Researcher: The surface this nanobody covers takes in strands near the target's N-terminus, a loop, and one face of the helix that follows. The target is a gpW family head-tail joining protein from Rhodopseudomonas.

Target sequence: MANLIVINGVSVDLDEPCAVVAALKRAEMEITLGGGVIAARFEDHEVSWTAANLSRLQDMIADYERKCAAAQGLRTRYAKRLRFVR

Starting nanobody: QVQLQESGGGLVQAGGSLRLSCAASGSISSFLVMGWYRQAPGKQRELVAHSYRTGTLYYADSVKGRFTISRDNAKNTVYLQMNSLKPEDTAVYYCNALKDGRHERNEEYWGQGTQVTVSS

The predicted pose of the binder on its target:
């Protein structure tokens, strides 16, 4: 069962966090460049972003960036590469 | 700059098949999702199918079991195989892609559309 978010007419699966990041960053760019309101529709609710509350969108982007990294097997806690020490 | 080019549309009898192609001018490995939308006259554009780079697929309920989306990474092309076509499938079909832009501008790309007409 797909759990879609619709952002500015483009649908992405919330279980695909890397695609969610890309769609959210596109929304951020459009607000930054043109102003106005971008709405995102979840299955059970809707949120809207403007220049005035852009920080809420940026927080969501950061959250999904962490989820994207986790899905790719990247662990931020181990950001330094693990090497055999000499 | 990536361009998307659709092909494969046309006129077909109900029950027939068509295969749409969406060729990208660059590597599709940078696209997190590619897929197809369609718009019939007087109706809103609707999502038909998505193919995510992860392998996840999505189909609208109206096309499940009849349409199949696939990727050919070597040819940088996404396909939509449309079987058991119905007059209700008549629309302009648009290819869409969302690029991974972590270190670049995030970009969404649309093709120009290809007409599919299903006669009864």
């Amino acid at each position: 069962m797909a759990n879609l978010i619709v952002i500015n007419g483009v649908s992405v699966d919330l279980d695909e966090p890397c695609a969610v990041v890309a769609a959210l960053k596109r929304a951020e760019m459009e607000i930054t460049l043109g102003g106005g309101v971008i709405a995102a529709r979840f299955e059970d609710h809707e949120v809207s972003w403007t220049a005035a509350n852009l920080s809420r969108l940026q927080d969501m982007i950061a959250d999904y960036e962490r989820k994207c990294a986790a899905a790719q097997g990247l662990r931020t806690r181990y950001a330094k590469r693990l090497r055999f020490v000499r | 700059q990536v361009q998307l080019q659709e092909s494969g549309g046309g006129l077909v009898q109900a029950g027939g098949s068509l295969r749409l192609s969406c060729a990208a001018s660059g590597s599709i490995s940078s696209f997190l999702v590619m897929g197809w939308y369609r718009q019939a006259p007087g109706k809103q554009r609707e999502l038909v199918a998505h193919s995510y780079r992860t392998g996840t697929l999505y189909y609208a309920d109206s096309v499940k079991g009849r349409f199949t989306i696939s990727r050919d990474n070597a040819k940088n092309t996404v396909y939509l195989q449309m079987n058991s076509l119905k007059p209700e499938d008549t629309a302009v079909y648009y290819c869409n892609a969302l690029k991974d832009g972590r270190h670049e501008r995030n970009e969404e790309y649309w093709g120009q559309g290809t007409q599919v007409t299903v006669s009864s």

Modeller: All structures and outcomes here are predictions, plausible estimates rather than measurements. Numbering runs sequentially along each chain, without an antibody scheme. Each mutant is built on and compared with the reference, the best design so far.

Researcher: What does Y58L do in the binder's CDR2?

Modeller: It is predicted to impair binding. The tyrosine rests against target A2 and L4, whereas the leucine mutant has no reliable pose. Leucine is hydrophobic too, but may lack the reach and flat face this patch needs.

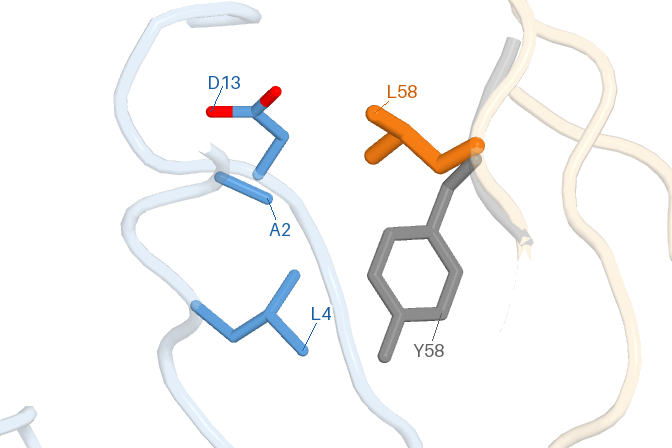
Y58L laid onto the earlier pose near target A2, L4 and D13, with the old side chain gray, the new one orange and target residues blue. Each close-up shows one of several predicted models, with close polar atoms joined by dashes; the text goes by what most predictions agree on, which may be fewer bonds.

Researcher: How about Y52N in CDR2 with N106F in CDR3?

Modeller: The modelled interface deteriorates. Y52 hydrogen-bonds to the backbone of target D13 and lies against D13, E16 and A19, while binder N106 only grazes target R26. The mutant cannot be placed confidently. Losing the well-connected tyrosine is the likelier cause, but the two replacements are not separated.

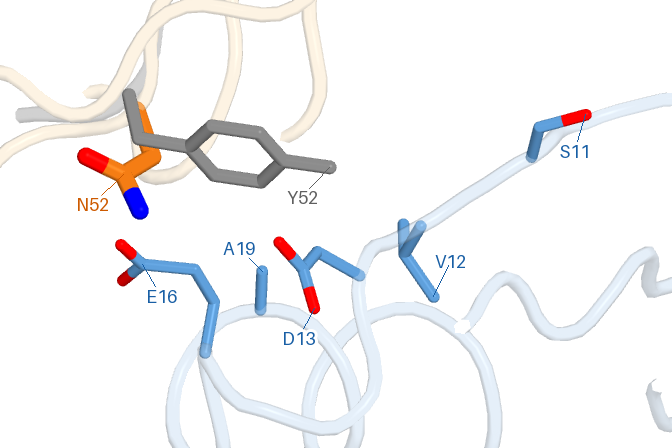
Y52N laid onto the earlier pose, near target D13, E16 and A19.

Researcher: And H50S, also in CDR2?

Modeller: That is expected to hurt. The histidine touches target S11 and hydrogen-bonds to its backbone. With serine the pose becomes uncertain, perhaps because its hydroxyl is too close to the main chain to reach the target strand.

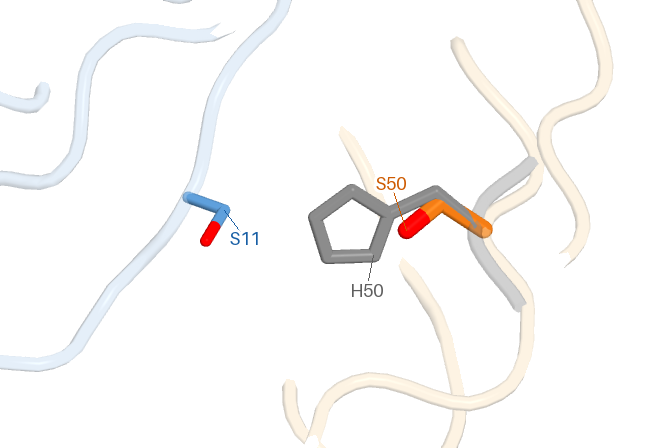
H50S laid onto the earlier pose, beside target S11.

Researcher: What about L98V and E108W together in CDR3?

Modeller: The pair is inferior by the score. L98 sits against A22 and A23 on the target helix, and E108 forms a salt bridge with target R26. No dependable pose emerges. A shorter side chain at 98, a bulky uncharged one at 108, or both could be responsible.

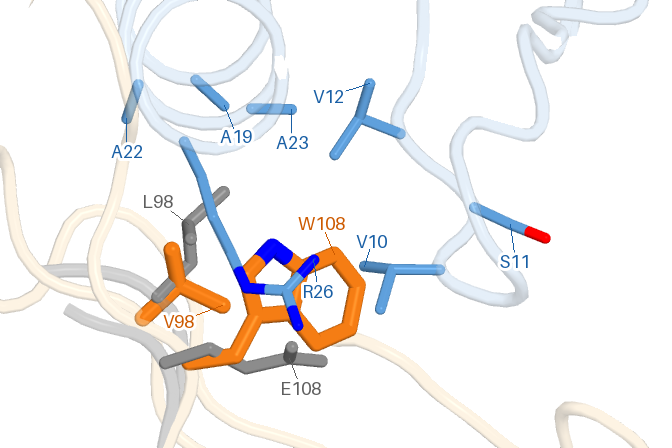
L98V and E108W laid onto the earlier pose, near target V10, A22, A23 and R26.

Researcher: Suppose T56K in CDR2 is combined with N106G.

Modeller: The modelled interface improves, and this mutant becomes the reference. The threonine's hydrogen bond to target E16 gives way to a lysine that lies against target D13 and forms a salt bridge with it. A positive charge plausibly suits this acidic stretch. G106 only brushes target A22, K25 and R26, though it may share the credit.

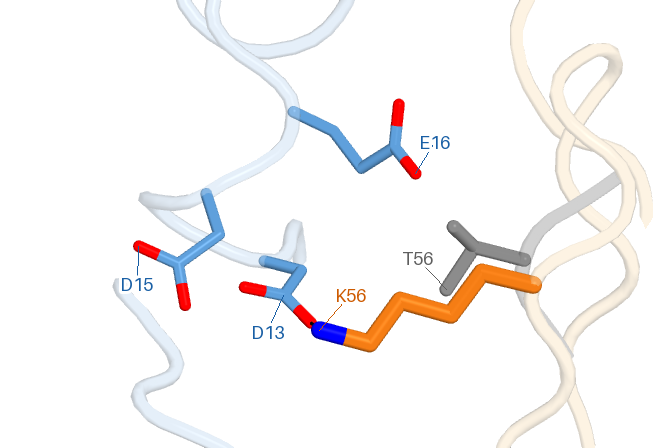
T56K beside target D13, D15 and E16.

Researcher: On that reference, what does Y52F do?

Modeller: It is predicted to be strongly deleterious, and the binder's placement becomes unreliable. Phenylalanine keeps the ring that contacts target D13, E16 and A19, but lacks the hydroxyl. That points to the hydrogen bond with the D13 backbone as an important anchor.

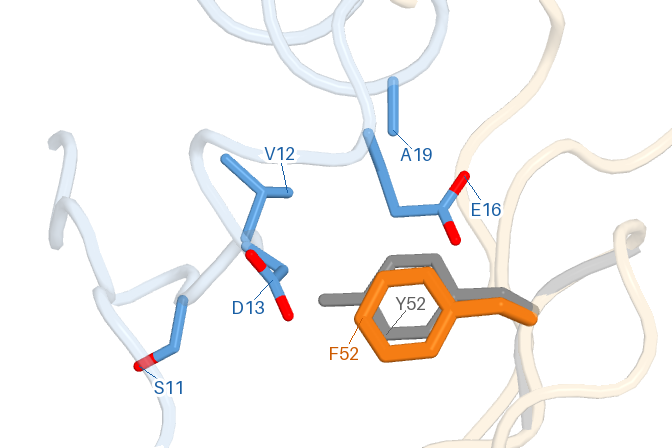
Y52F laid onto the earlier pose, near target D13, E16 and A19.

Researcher: How does K56S fare?

Modeller: It is expected to hurt badly. Serine cannot make the lysine's salt bridge with target D13, and the mutant has no trustworthy pose. Since G106 is still present, this supports a contribution from the lysine itself, probably through charge and length.

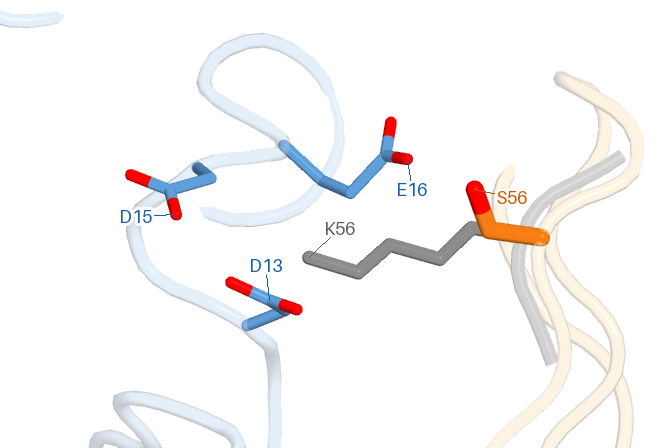
K56S laid onto the earlier pose, beside target D13, D15 and E16.

Researcher: What if Y52F comes with E104S in CDR3?

Modeller: That mutant is far inferior by the score, with its pose again in doubt. In the reference, E104 hydrogen-bonds to target K25 through its backbone, which serine could also do. Y52F alone already costs a great deal, so we learn little about serine except that it does not compensate.

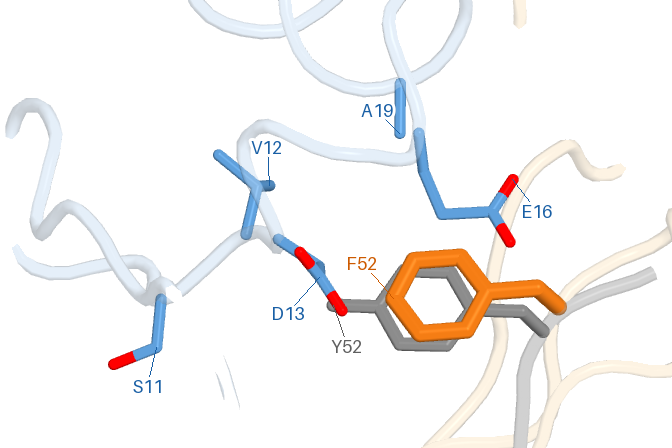
Y52F near target S11, V12, D13, E16 and A19.

Researcher: And T54E in CDR2?

Modeller: It is predicted to impair binding. The threonine nestles against target E16 and hydrogen-bonds to it, while the glutamate finds no consistent partner, possibly because the two acids repel. A new salt bridge between binder R105 and target E28 does not make up the difference.

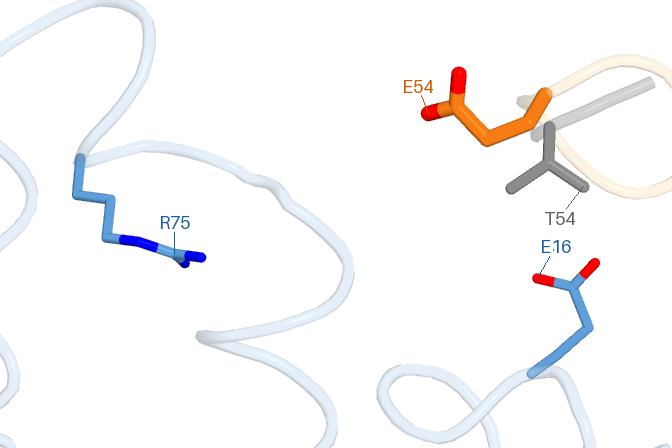
T54E with target E16 and R75.

Researcher: What happens with V33M in CDR1?

Modeller: It is predicted to be beneficial, and is carried forward. Valine hardly reaches target V12, but methionine settles against it. The longer, flexible side chain probably fills a gap over this hydrophobic strand residue.

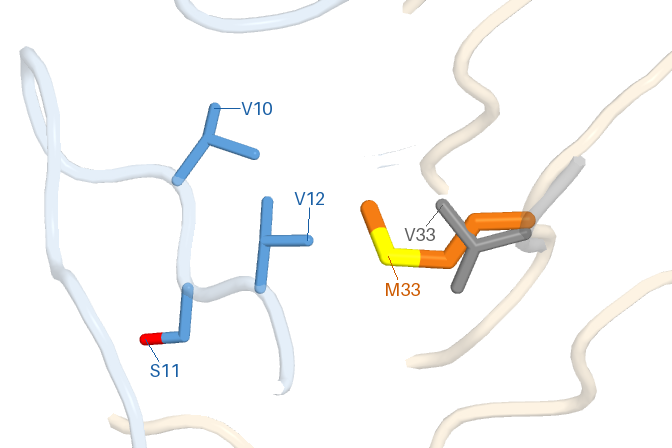
V33M beside target V10, S11 and V12.

Researcher: And next door, L32F?

Modeller: The modelled interface deteriorates sharply. The leucine lies on C18 and A19 at the start of the target helix, and the phenylalanine mutant yields no convincing pose. A rigid ring may not fit where the helix comes so close.

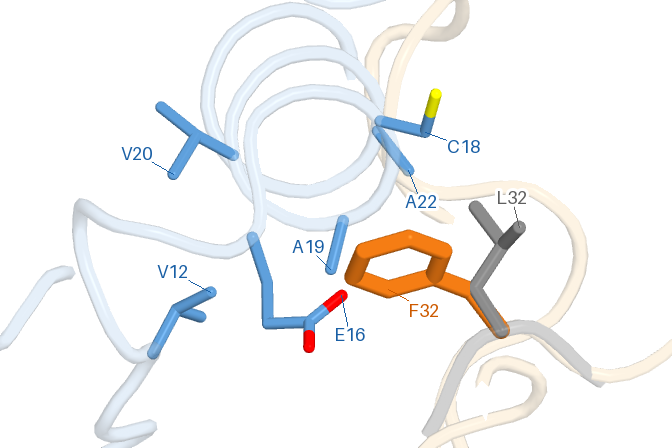
L32F laid onto the earlier pose, near target C18, A19 and A22.

Researcher: How about E104N?

Modeller: This mutant is superior by the score and becomes the reference. The glutamate now only skims target M29, and the asparagine only skims target V21, A22 and K25, so direct contacts explain little. Nearby, the backbone of binder H103 gains a hydrogen bond to target K25, binder G106 gains a backbone-to-backbone bond with target A22, and binder E108 gains contact with target R26. I infer that CDR3 seats better along the helix.

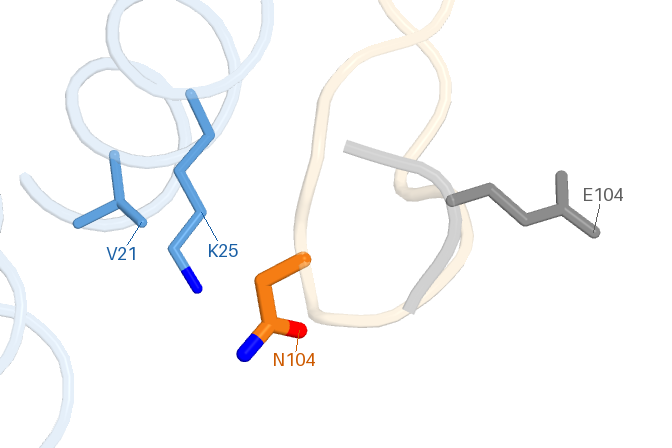
E104N near target V21 and K25, with the old binder laid onto the new pose.

Researcher: What does T54K give?

Modeller: A large predicted impairment of binding. The threonine's hydrogen bond and close fit with target E16 are lost, and the lysine merely grazes target Q72. Binder W110 also loses contact with target V10. Since both charges do worse here, a small side chain able to bond with E16 seems to matter more than charge.

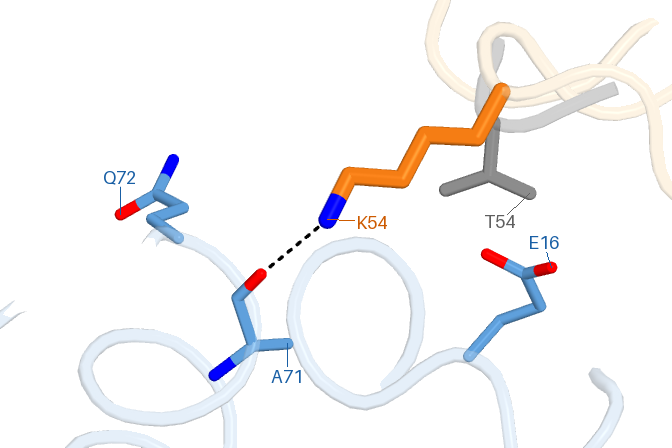
T54K with target E16, A71 and Q72.

Researcher: And L98F?

Modeller: It is expected to hurt severely, and the pose is unresolved. Leucine meets target A22 and A23, small residues that presumably let the helix approach too closely for a ring. The earlier valine mutant is compatible with a narrow size preference, although it carries a second replacement.

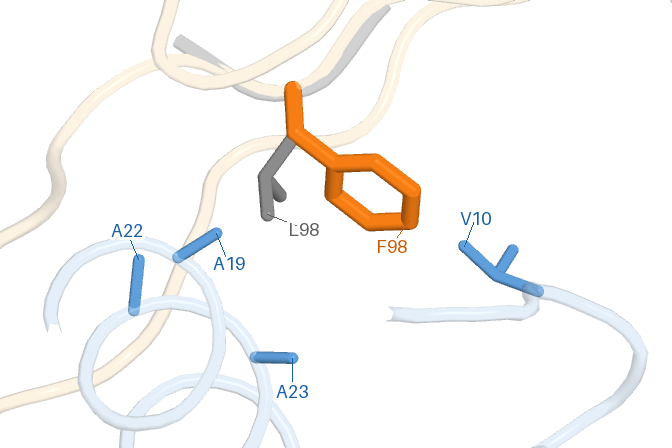
L98F laid onto the earlier pose, near target A19, A22 and A23.

Researcher: What about Y58W?

Modeller: Tryptophan is predicted to be highly deleterious, leaving no credible pose. With leucine also inferior, the patch at target A2 and L4 appears to want tyrosine's particular shape, or perhaps its hydroxyl, rather than hydrophobic bulk in general.

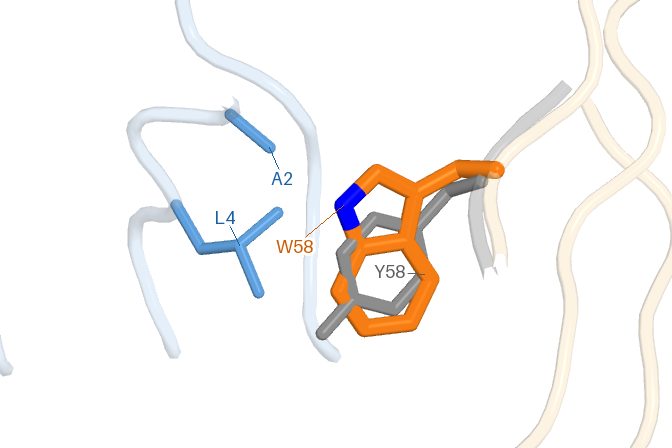
Y58W laid onto the earlier pose, beside target A2 and L4.

Researcher: How does N104R compare?

Modeller: It is inferior by the score. The asparagine's faint contacts with target V21, A22 and K25 shrink to K25 alone, although binder L98 gains contact with target A19. The contacts do not settle why. Asparagine beats both arginine and glutamate, so a compact neutral residue may suit the loop.

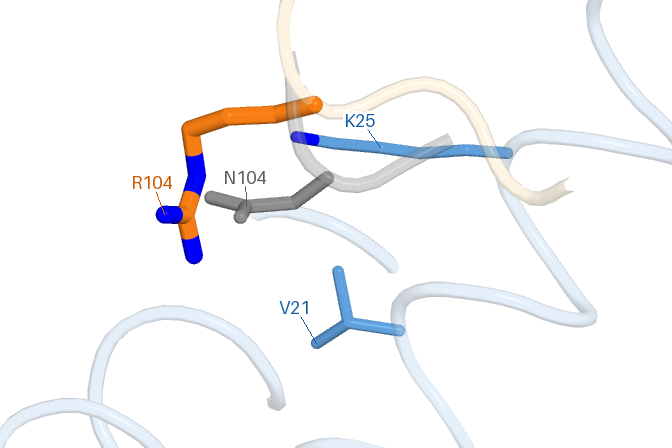
N104R near target V21 and K25.

Researcher: And R105V with E108I in CDR3?

Modeller: Together they are predicted to improve binding, and both are kept. R105 lies against target K25 and M29, and valine retains those contacts while adding target R26. Isoleucine keeps the glutamate's contact with target V10 but gives up R26 and its salt bridge. The backbone of binder G106 now hydrogen-bonds to R26, binder L98 trades target A23 for A19, and binder W110 leaves V10. Removing a positive charge beside K25 and R26 may help, as may a hydrophobic partner for V10, but neither replacement is tested alone.

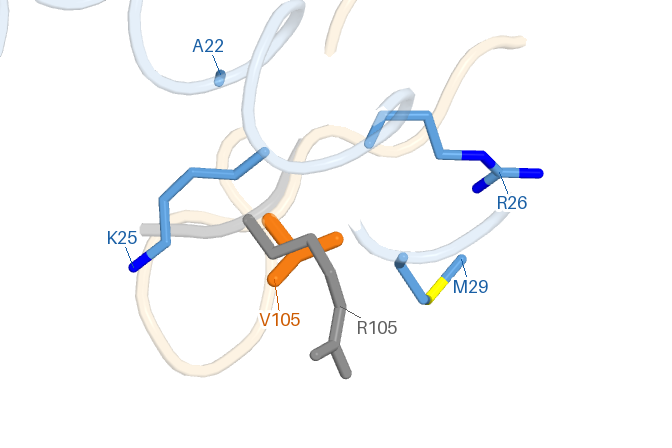
R105V with target A22, K25, R26 and M29.

Researcher: Which design comes out best overall?

Modeller: That last mutant, carrying V33M, T56K, E104N, R105V, N106G and E108I. It is far superior to the start by the score, and its interface is confidently predicted.

Final nanobody: QVQLQESGGGLVQAGGSLRLSCAASGSISSFLMMGWYRQAPGKQRELVAHSYRTGKLYYADSVKGRFTISRDNAKNTVYLQMNSLKPEDTAVYYCNALKDGRHNVGEIYWGQGTQVTVSS

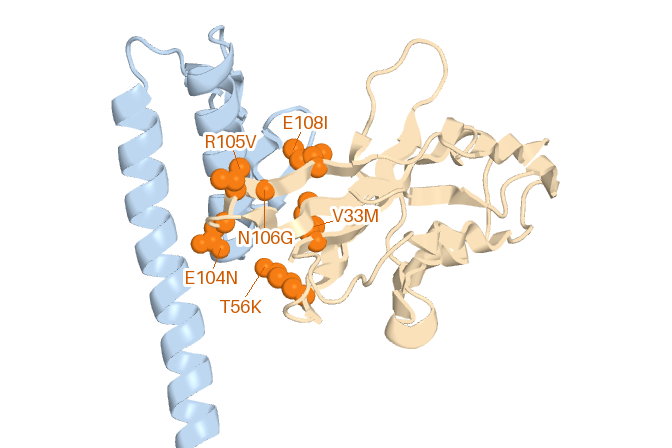
The final complex, with the target pale blue, the binder pale orange and the side chains that differ from the start as orange spheres.

Researcher: So what does this target want from a binder?

Modeller: The predictions favor hydrogen bonds to its exposed strand backbone, from binder Y37 and H50 to target S11 and from binder Y52 to target D13. At the acidic stretch, they favor a lysine at binder position 56, which in the final design pairs with target D13 and D15, and a small hydrogen-bonding threonine at 54 against target E16.

The hydrophobic patches seem to need closely matched sizes: binder Y58 on target A2 and L4, M33 on target V12, and leucines at 32 and 98 on the helix alanines. In CDR3, the favored design has asparagine at 104 and uses the backbones of H103 and G106 to bond with the target helix, with V105 against target K25, R26 and M29, and I108 against target V10. The evidence for 105, 106 and 108 comes only from paired replacements.

On the binder, the predictions argue against losing the hydroxyl at 52, shortening 50 or 56 to serine, placing long charged residues at 54 or 104, swapping Y58 for leucine or tryptophan, and putting aromatic rings at 32 or 98.